Nanobody variants against a HAD family hydrolase

The target is a HAD family hydrolase from a Planctomycetota bacterium: MAGGKPAFVALDWNGTVVPFFGLEPYLGALEIVADWRSQDLLVFVVSRAGQKTIERDVERTGLLNDGVFGCADKGPILQDLCARYGDGILLGDHPTDLRAACTAGIPFLQAGLEGQPRLSEADGYYREWGEVQLLVEALWGSTP

The starting nanobody, numbered sequentially along its chain, is: EVQLVESGGGLVQAGGSLRLSCVASGITISGNTMAWYRQPPGNERDWVATIIRTRTFYADSVKGRFTVSRDNAKNTLYLQMNSLEPEDTATYYCWDEDDLIWGQGTLVTVSS

All structures and binding effects here are computed, not measured, and may be mistaken.

Is R53Y, in the binder's CDR2, predicted to give stronger binding, weaker binding or no change? Stronger binding, and the edit is kept. Arg53 hydrogen-bonds to the backbone of the target's Glu114, whereas Tyr53 gives up that bond and lies along Gly115, Gln116 and Pro117. A flat ring probably suits this glycine and proline surface, though contacts also shift elsewhere.

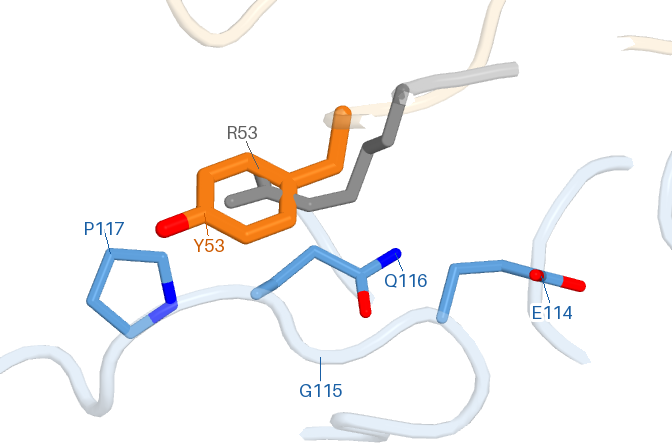
R53Y beside target Glu114 to Pro117, with the old side chain gray, the new one orange and target residues blue. Here and below, any dashes link polar atoms that lie close in one sampled model; some don't hold up in repeat predictions, and the text doesn't count them.

Does L100F, in CDR3, help the binder stick? No, predicted binding worsens. Leu100 touches the target's Arg48 and Ala72, but Phe100 keeps only Arg48, suggesting a poorer fit for the rigid ring.

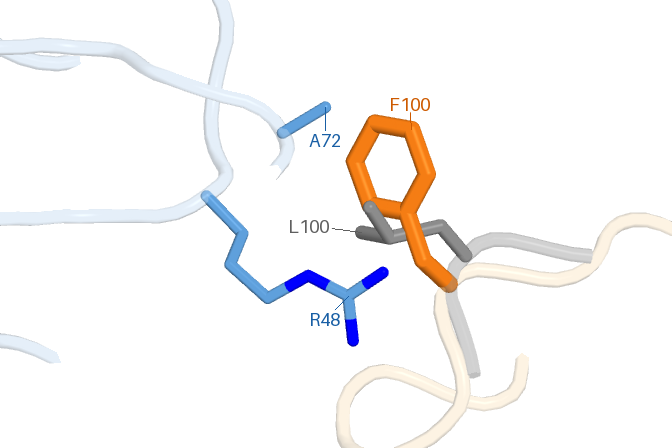
L100F with target Arg48 and Ala72.

Should we expect T50W with E97H to leave binding intact or change it? The prediction is a large change for the worse. Thr50 in CDR2 rests against the target's Phe20, and Glu97 in CDR3 hydrogen-bonds to its Asn14. The variant cannot be placed reliably; crowding is plausible, but either edit could be responsible.

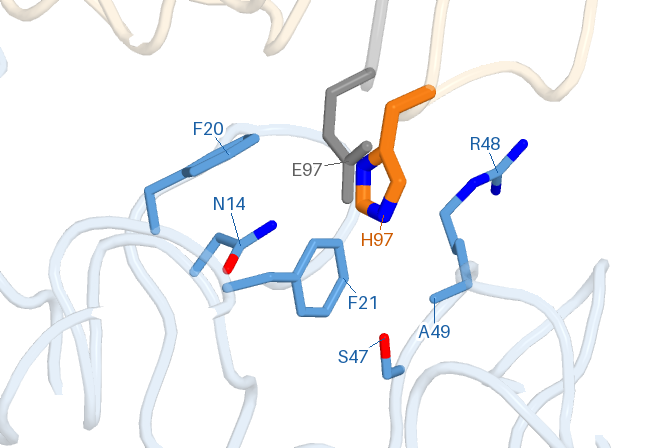
E97H near target Asn14, Phe20 and Arg48.

What does I52Q, in CDR2, do to binding? It severely impairs predicted binding. Ile52 sits against the target's Pro19 and Glu114, and with glutamine no dependable complex emerges. The site seems to need isoleucine's compact, nonpolar shape.

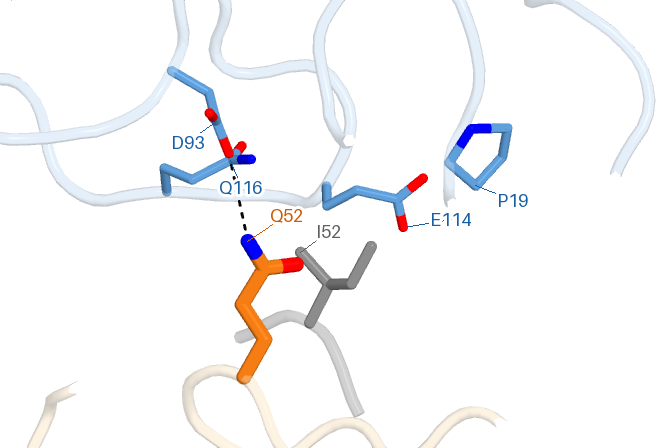
I52Q near target Pro19 and Glu114.

Does F57K, in CDR2, make a stronger binder, a weaker one or neither? A weaker one, by prediction. Lys57 keeps phenylalanine's contacts with the target's Pro19 and Leu23 and adds a salt bridge to Glu114. The contacts do not explain the loss, and show that a new charge pair is no guarantee of a gain.

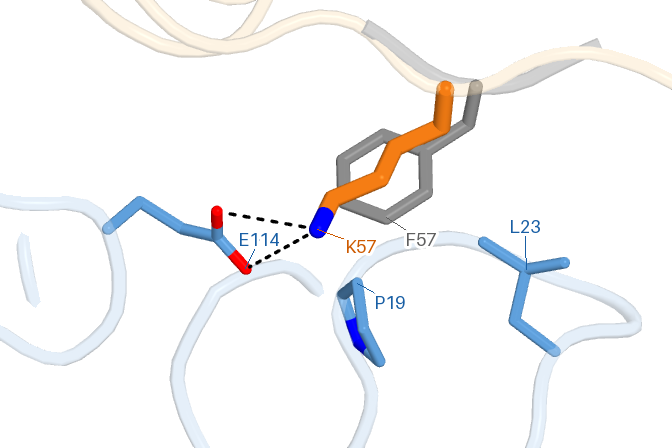
F57K with target Pro19, Leu23 and Glu114.

Does T54N, in CDR2, improve the binder's grip? No, predicted binding stays roughly where it was, and Thr54 remains. Threonine only grazes the target's Glu114 and asparagine makes no lasting contact, so little seems to be at stake.

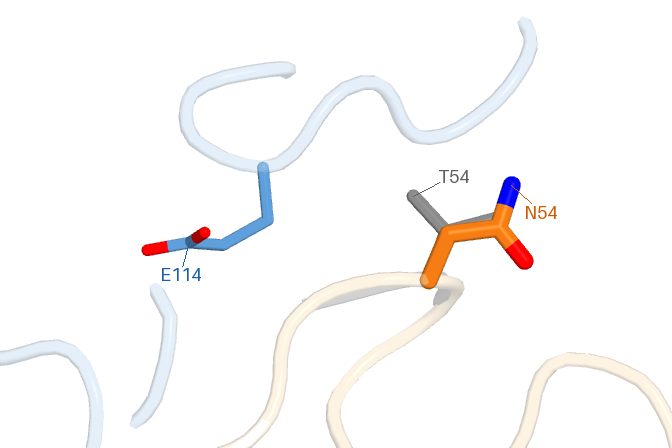
T54N near target Glu114.

Will T33W with I52K preserve binding or alter it? They are predicted to make it far worse. Thr33 in CDR1 meets the target's Phe20, and Ile52 its Pro19 and Glu114. With added bulk at one site and charge at the other, no trustworthy binding position is found, and the two effects cannot be separated.

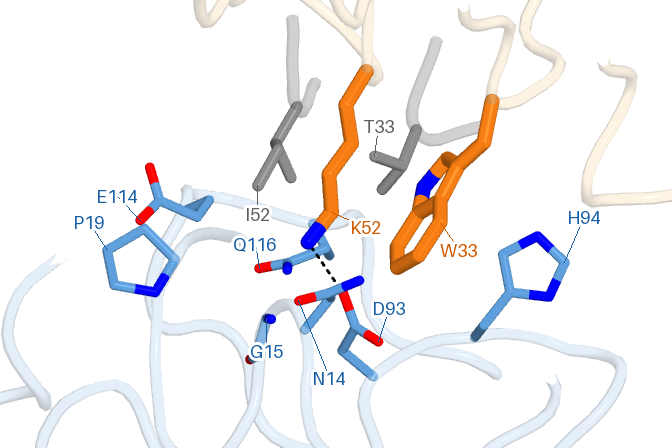
T33W and I52K near target Asn14, Pro19, His94 and Glu114.

How does A35Y, in CDR1, affect binding? Predicted binding falls sharply. Ala35 just brushes the target's Phe20, and the tyrosine variant has no reliable placement. A light contact need not mean there is room for a ring.

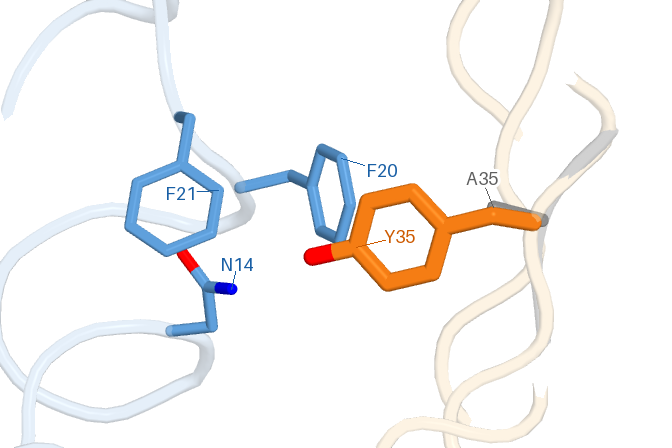
A35Y laid onto the earlier design's pose, near target Asn14, Phe20 and Phe21.

Is the variant with I52F and F57E stronger, weaker or unchanged? Much weaker in the prediction. The original residues cover the target's Pro19, Leu23 and Glu114, while the variant yields no convincing complex. Phe52 may be too bulky, and Glu57 may repel Glu114.

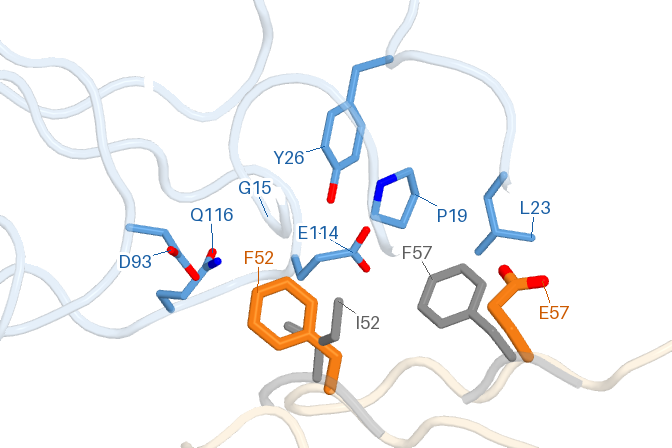
I52F and F57E near target Pro19, Leu23 and Glu114.

Do E97Q and D98E, both in CDR3, make the binder hold better? Yes, predicted binding improves, and both join Tyr53 in the best design so far. Gln97 retains the hydrogen bond to the target's Asn14 and fits more closely against it. The longer Glu98 keeps the backbone bond to Arg48 and the contact with His94, and also reaches Thr96. The binder's Trp95 now meets the target's Phe20. A closer fit may explain the gain, but neither edit can claim it alone.

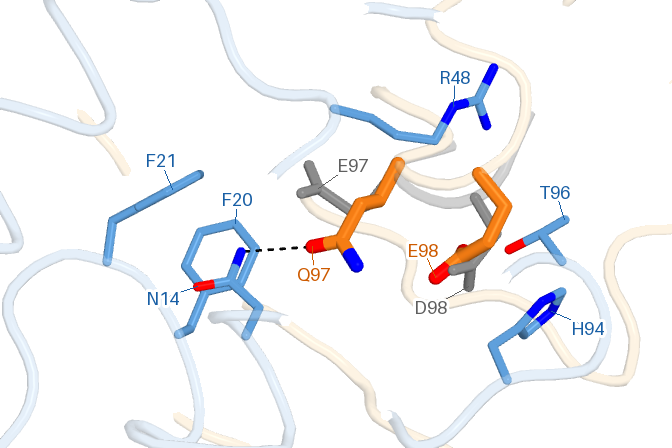
E97Q and D98E with target Asn14, Arg48, His94 and Thr96.

Should N32D with T33Q, in CDR1, leave binding intact or change it? Expect a large change for the worse. Asp32 preserves the hydrogen bond to the target's His94, and Gln33 adds one to Asn14 while still touching Phe20. However, the binder's Ala35 and Tyr37 lose the target's Phe20, and its Trp47 loses Leu23. That lost nonpolar contact probably outweighs the new bond.

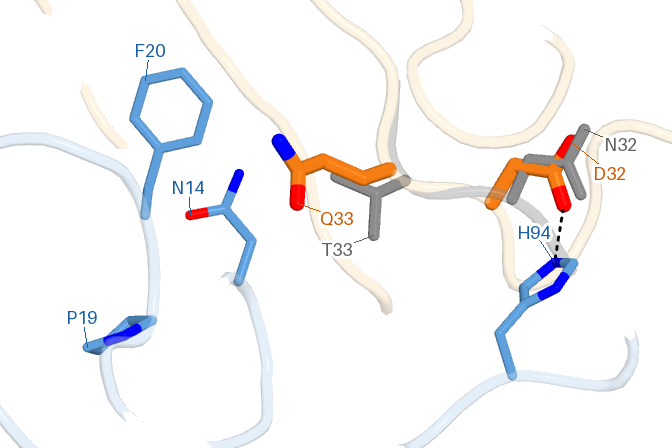
N32D and T33Q with target Asn14, Phe20 and His94.

What do N32H and L100Q do together? They impair predicted binding. His32 trades asparagine's hydrogen bond to the target's His94 for a faint touch, and Gln100, like Phe100 earlier, keeps Arg48 but loses Ala72. Either loss could matter.

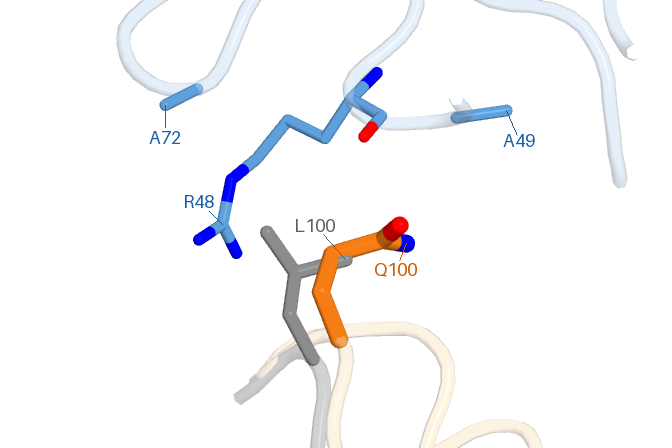
L100Q with target Arg48, Ala49 and Ala72.

Do Y53R and E98N strengthen binding, weaken it or make no difference? They greatly weaken it in the prediction, leaving no credible complex. Tyr53 covers the target's Gly115 to Pro117, and Glu98 meets Arg48, His94 and Thr96. Undoing the earlier tyrosine gain probably contributes, but the shorter, uncharged Asn98 may too.

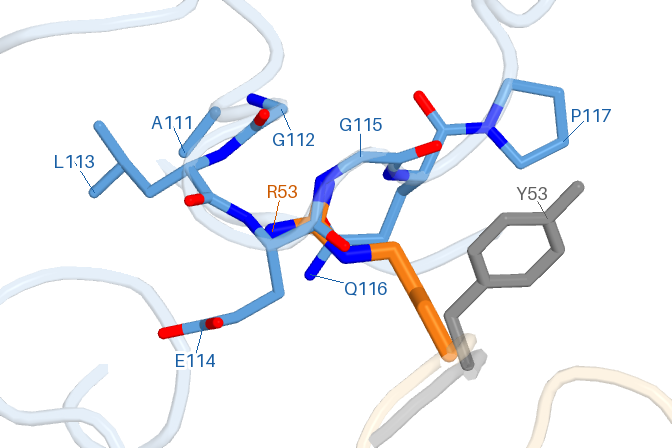
Y53R laid onto the earlier design's pose, near target Glu114 to Pro117.

Does Y53F with F57N make the binder stick better? No, predicted binding is far worse. Phe53 covers the same target stretch as tyrosine, plus Glu114, but Asn57 keeps only Leu23, losing Pro19 and Glu114. The binder's Tyr37 also leaves the target's Phe20. This hints that position 57 is too short, though the missing hydroxyl at 53 is not tested alone.

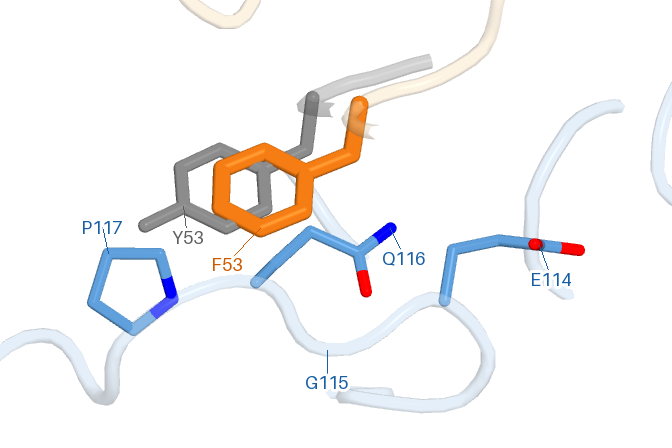
Y53F with target Glu114 to Pro117.

Are T50V and F57R expected to leave binding as it is? They change it for the better in the prediction, and both are carried forward. Val50 offers the target's Phe20 a wholly nonpolar side chain of threonine's size. Arg57 still touches Pro19 and Leu23 and forms a salt bridge with Glu114. The binder's Trp47 gains a hydrogen bond to the target backbone at Phe21, and its Arg55 gains them at Leu113 and Glu114. Since lysine made the same bridge and fared worse, arginine's broad, flat end or the valine may make the difference.

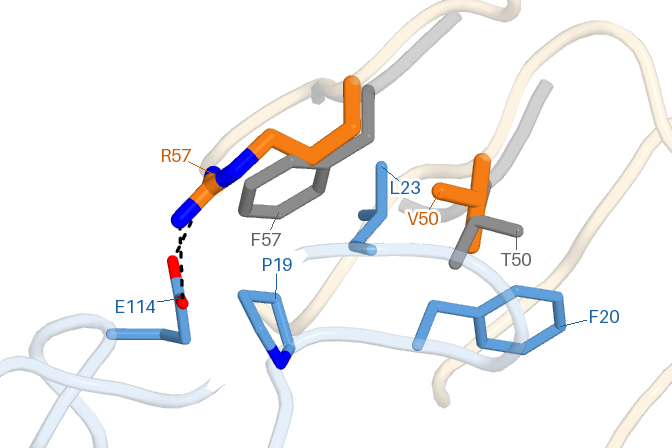
T50V and F57R with target Pro19, Phe20, Leu23 and Glu114.

What is the effect of I52Y? It badly impairs predicted binding. Tyr52 still touches the target's Glu114, but replaces close contact with Pro19 by a hydrogen bond to its backbone, and the binder's Arg55 loses its bond to the Glu114 backbone. Again, isoleucine's compact, nonpolar shape appears hard to replace.

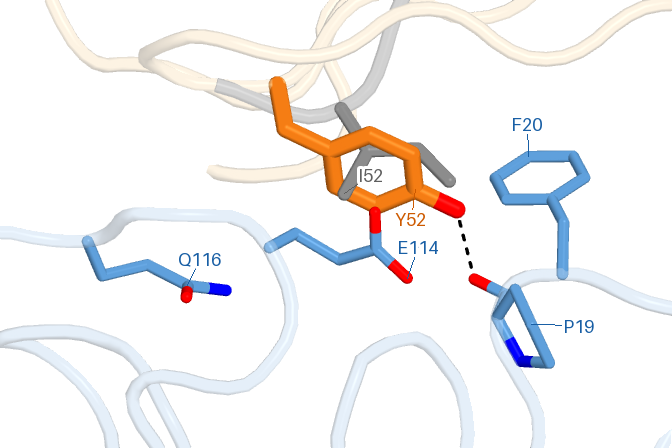
I52Y with target Pro19, Phe20 and Glu114.

Is Y53W stronger, weaker or no different? Predicted binding is about the same, so Tyr53 stays. Trp53 covers the same target residues, Gly115 to Pro117, and adds a hydrogen bond to the Gly115 backbone. Aromatic coverage seems to matter more than the extra bond.

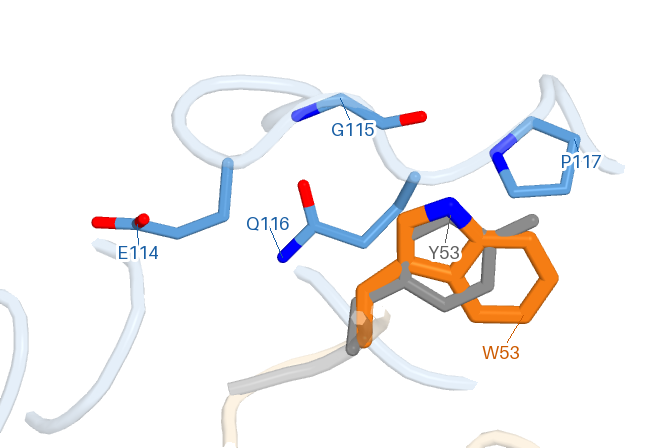
Y53W with target Gly115, Gln116 and Pro117.

Does R57W tighten binding? No, it is predicted to bind less well than the best design so far. Trp57 touches the target's Pro19, Leu23 and Glu114 but cannot form the salt bridge, and the binder's Arg55 loses its bond to the Glu114 backbone. In this setting, arginine's polar interactions appear worth more than a large ring.

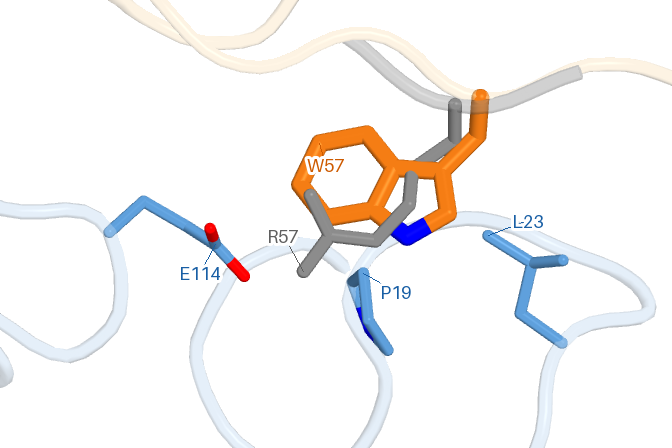
R57W with target Pro19, Leu23 and Glu114.

The best design overall carries T50V, R53Y, F57R, E97Q and D98E, and is predicted to bind far better than the start, with a confidently modelled interface: EVQLVESGGGLVQAGGSLRLSCVASGITISGNTMAWYRQPPGNERDWVAVIIYTRTRYADSVKGRFTVSRDNAKNTLYLQMNSLEPEDTATYYCWDQEDLIWGQGTLVTVSS

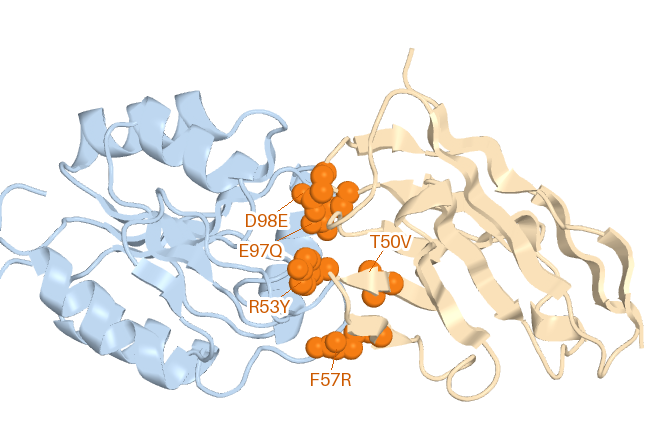
The final complex, with the target pale blue, the binder pale orange and side chains that differ from the start as orange spheres.

The predictions favor a binder that surrounds the target's Phe20 with small side chains at 33, 35 and 50, alongside Trp47 and Trp95. They favor compact, nonpolar Ile52 against the target's Pro19, and tyrosine or tryptophan at 53 over its Gly115 to Pro117. Around the target's Glu114, the preferred arrangement has Arg55 bonding to the backbone and Arg57, gained together with Val50, forming a salt bridge while covering Pro19 and Leu23. In CDR3, the favored set is Gln97 bonding to the target's Asn14, Glu98 beside its Arg48 and His94, and Leu100 reaching both Arg48 and Ala72.

The predictions argue against large or polar replacements at 52, a bulky ring at 35 and, less certainly because those edits came in pairs, larger residues at 33 and 50 or short or acidic ones at 57. An added hydrogen bond or salt bridge is not expected to pay when it disturbs the surrounding fit.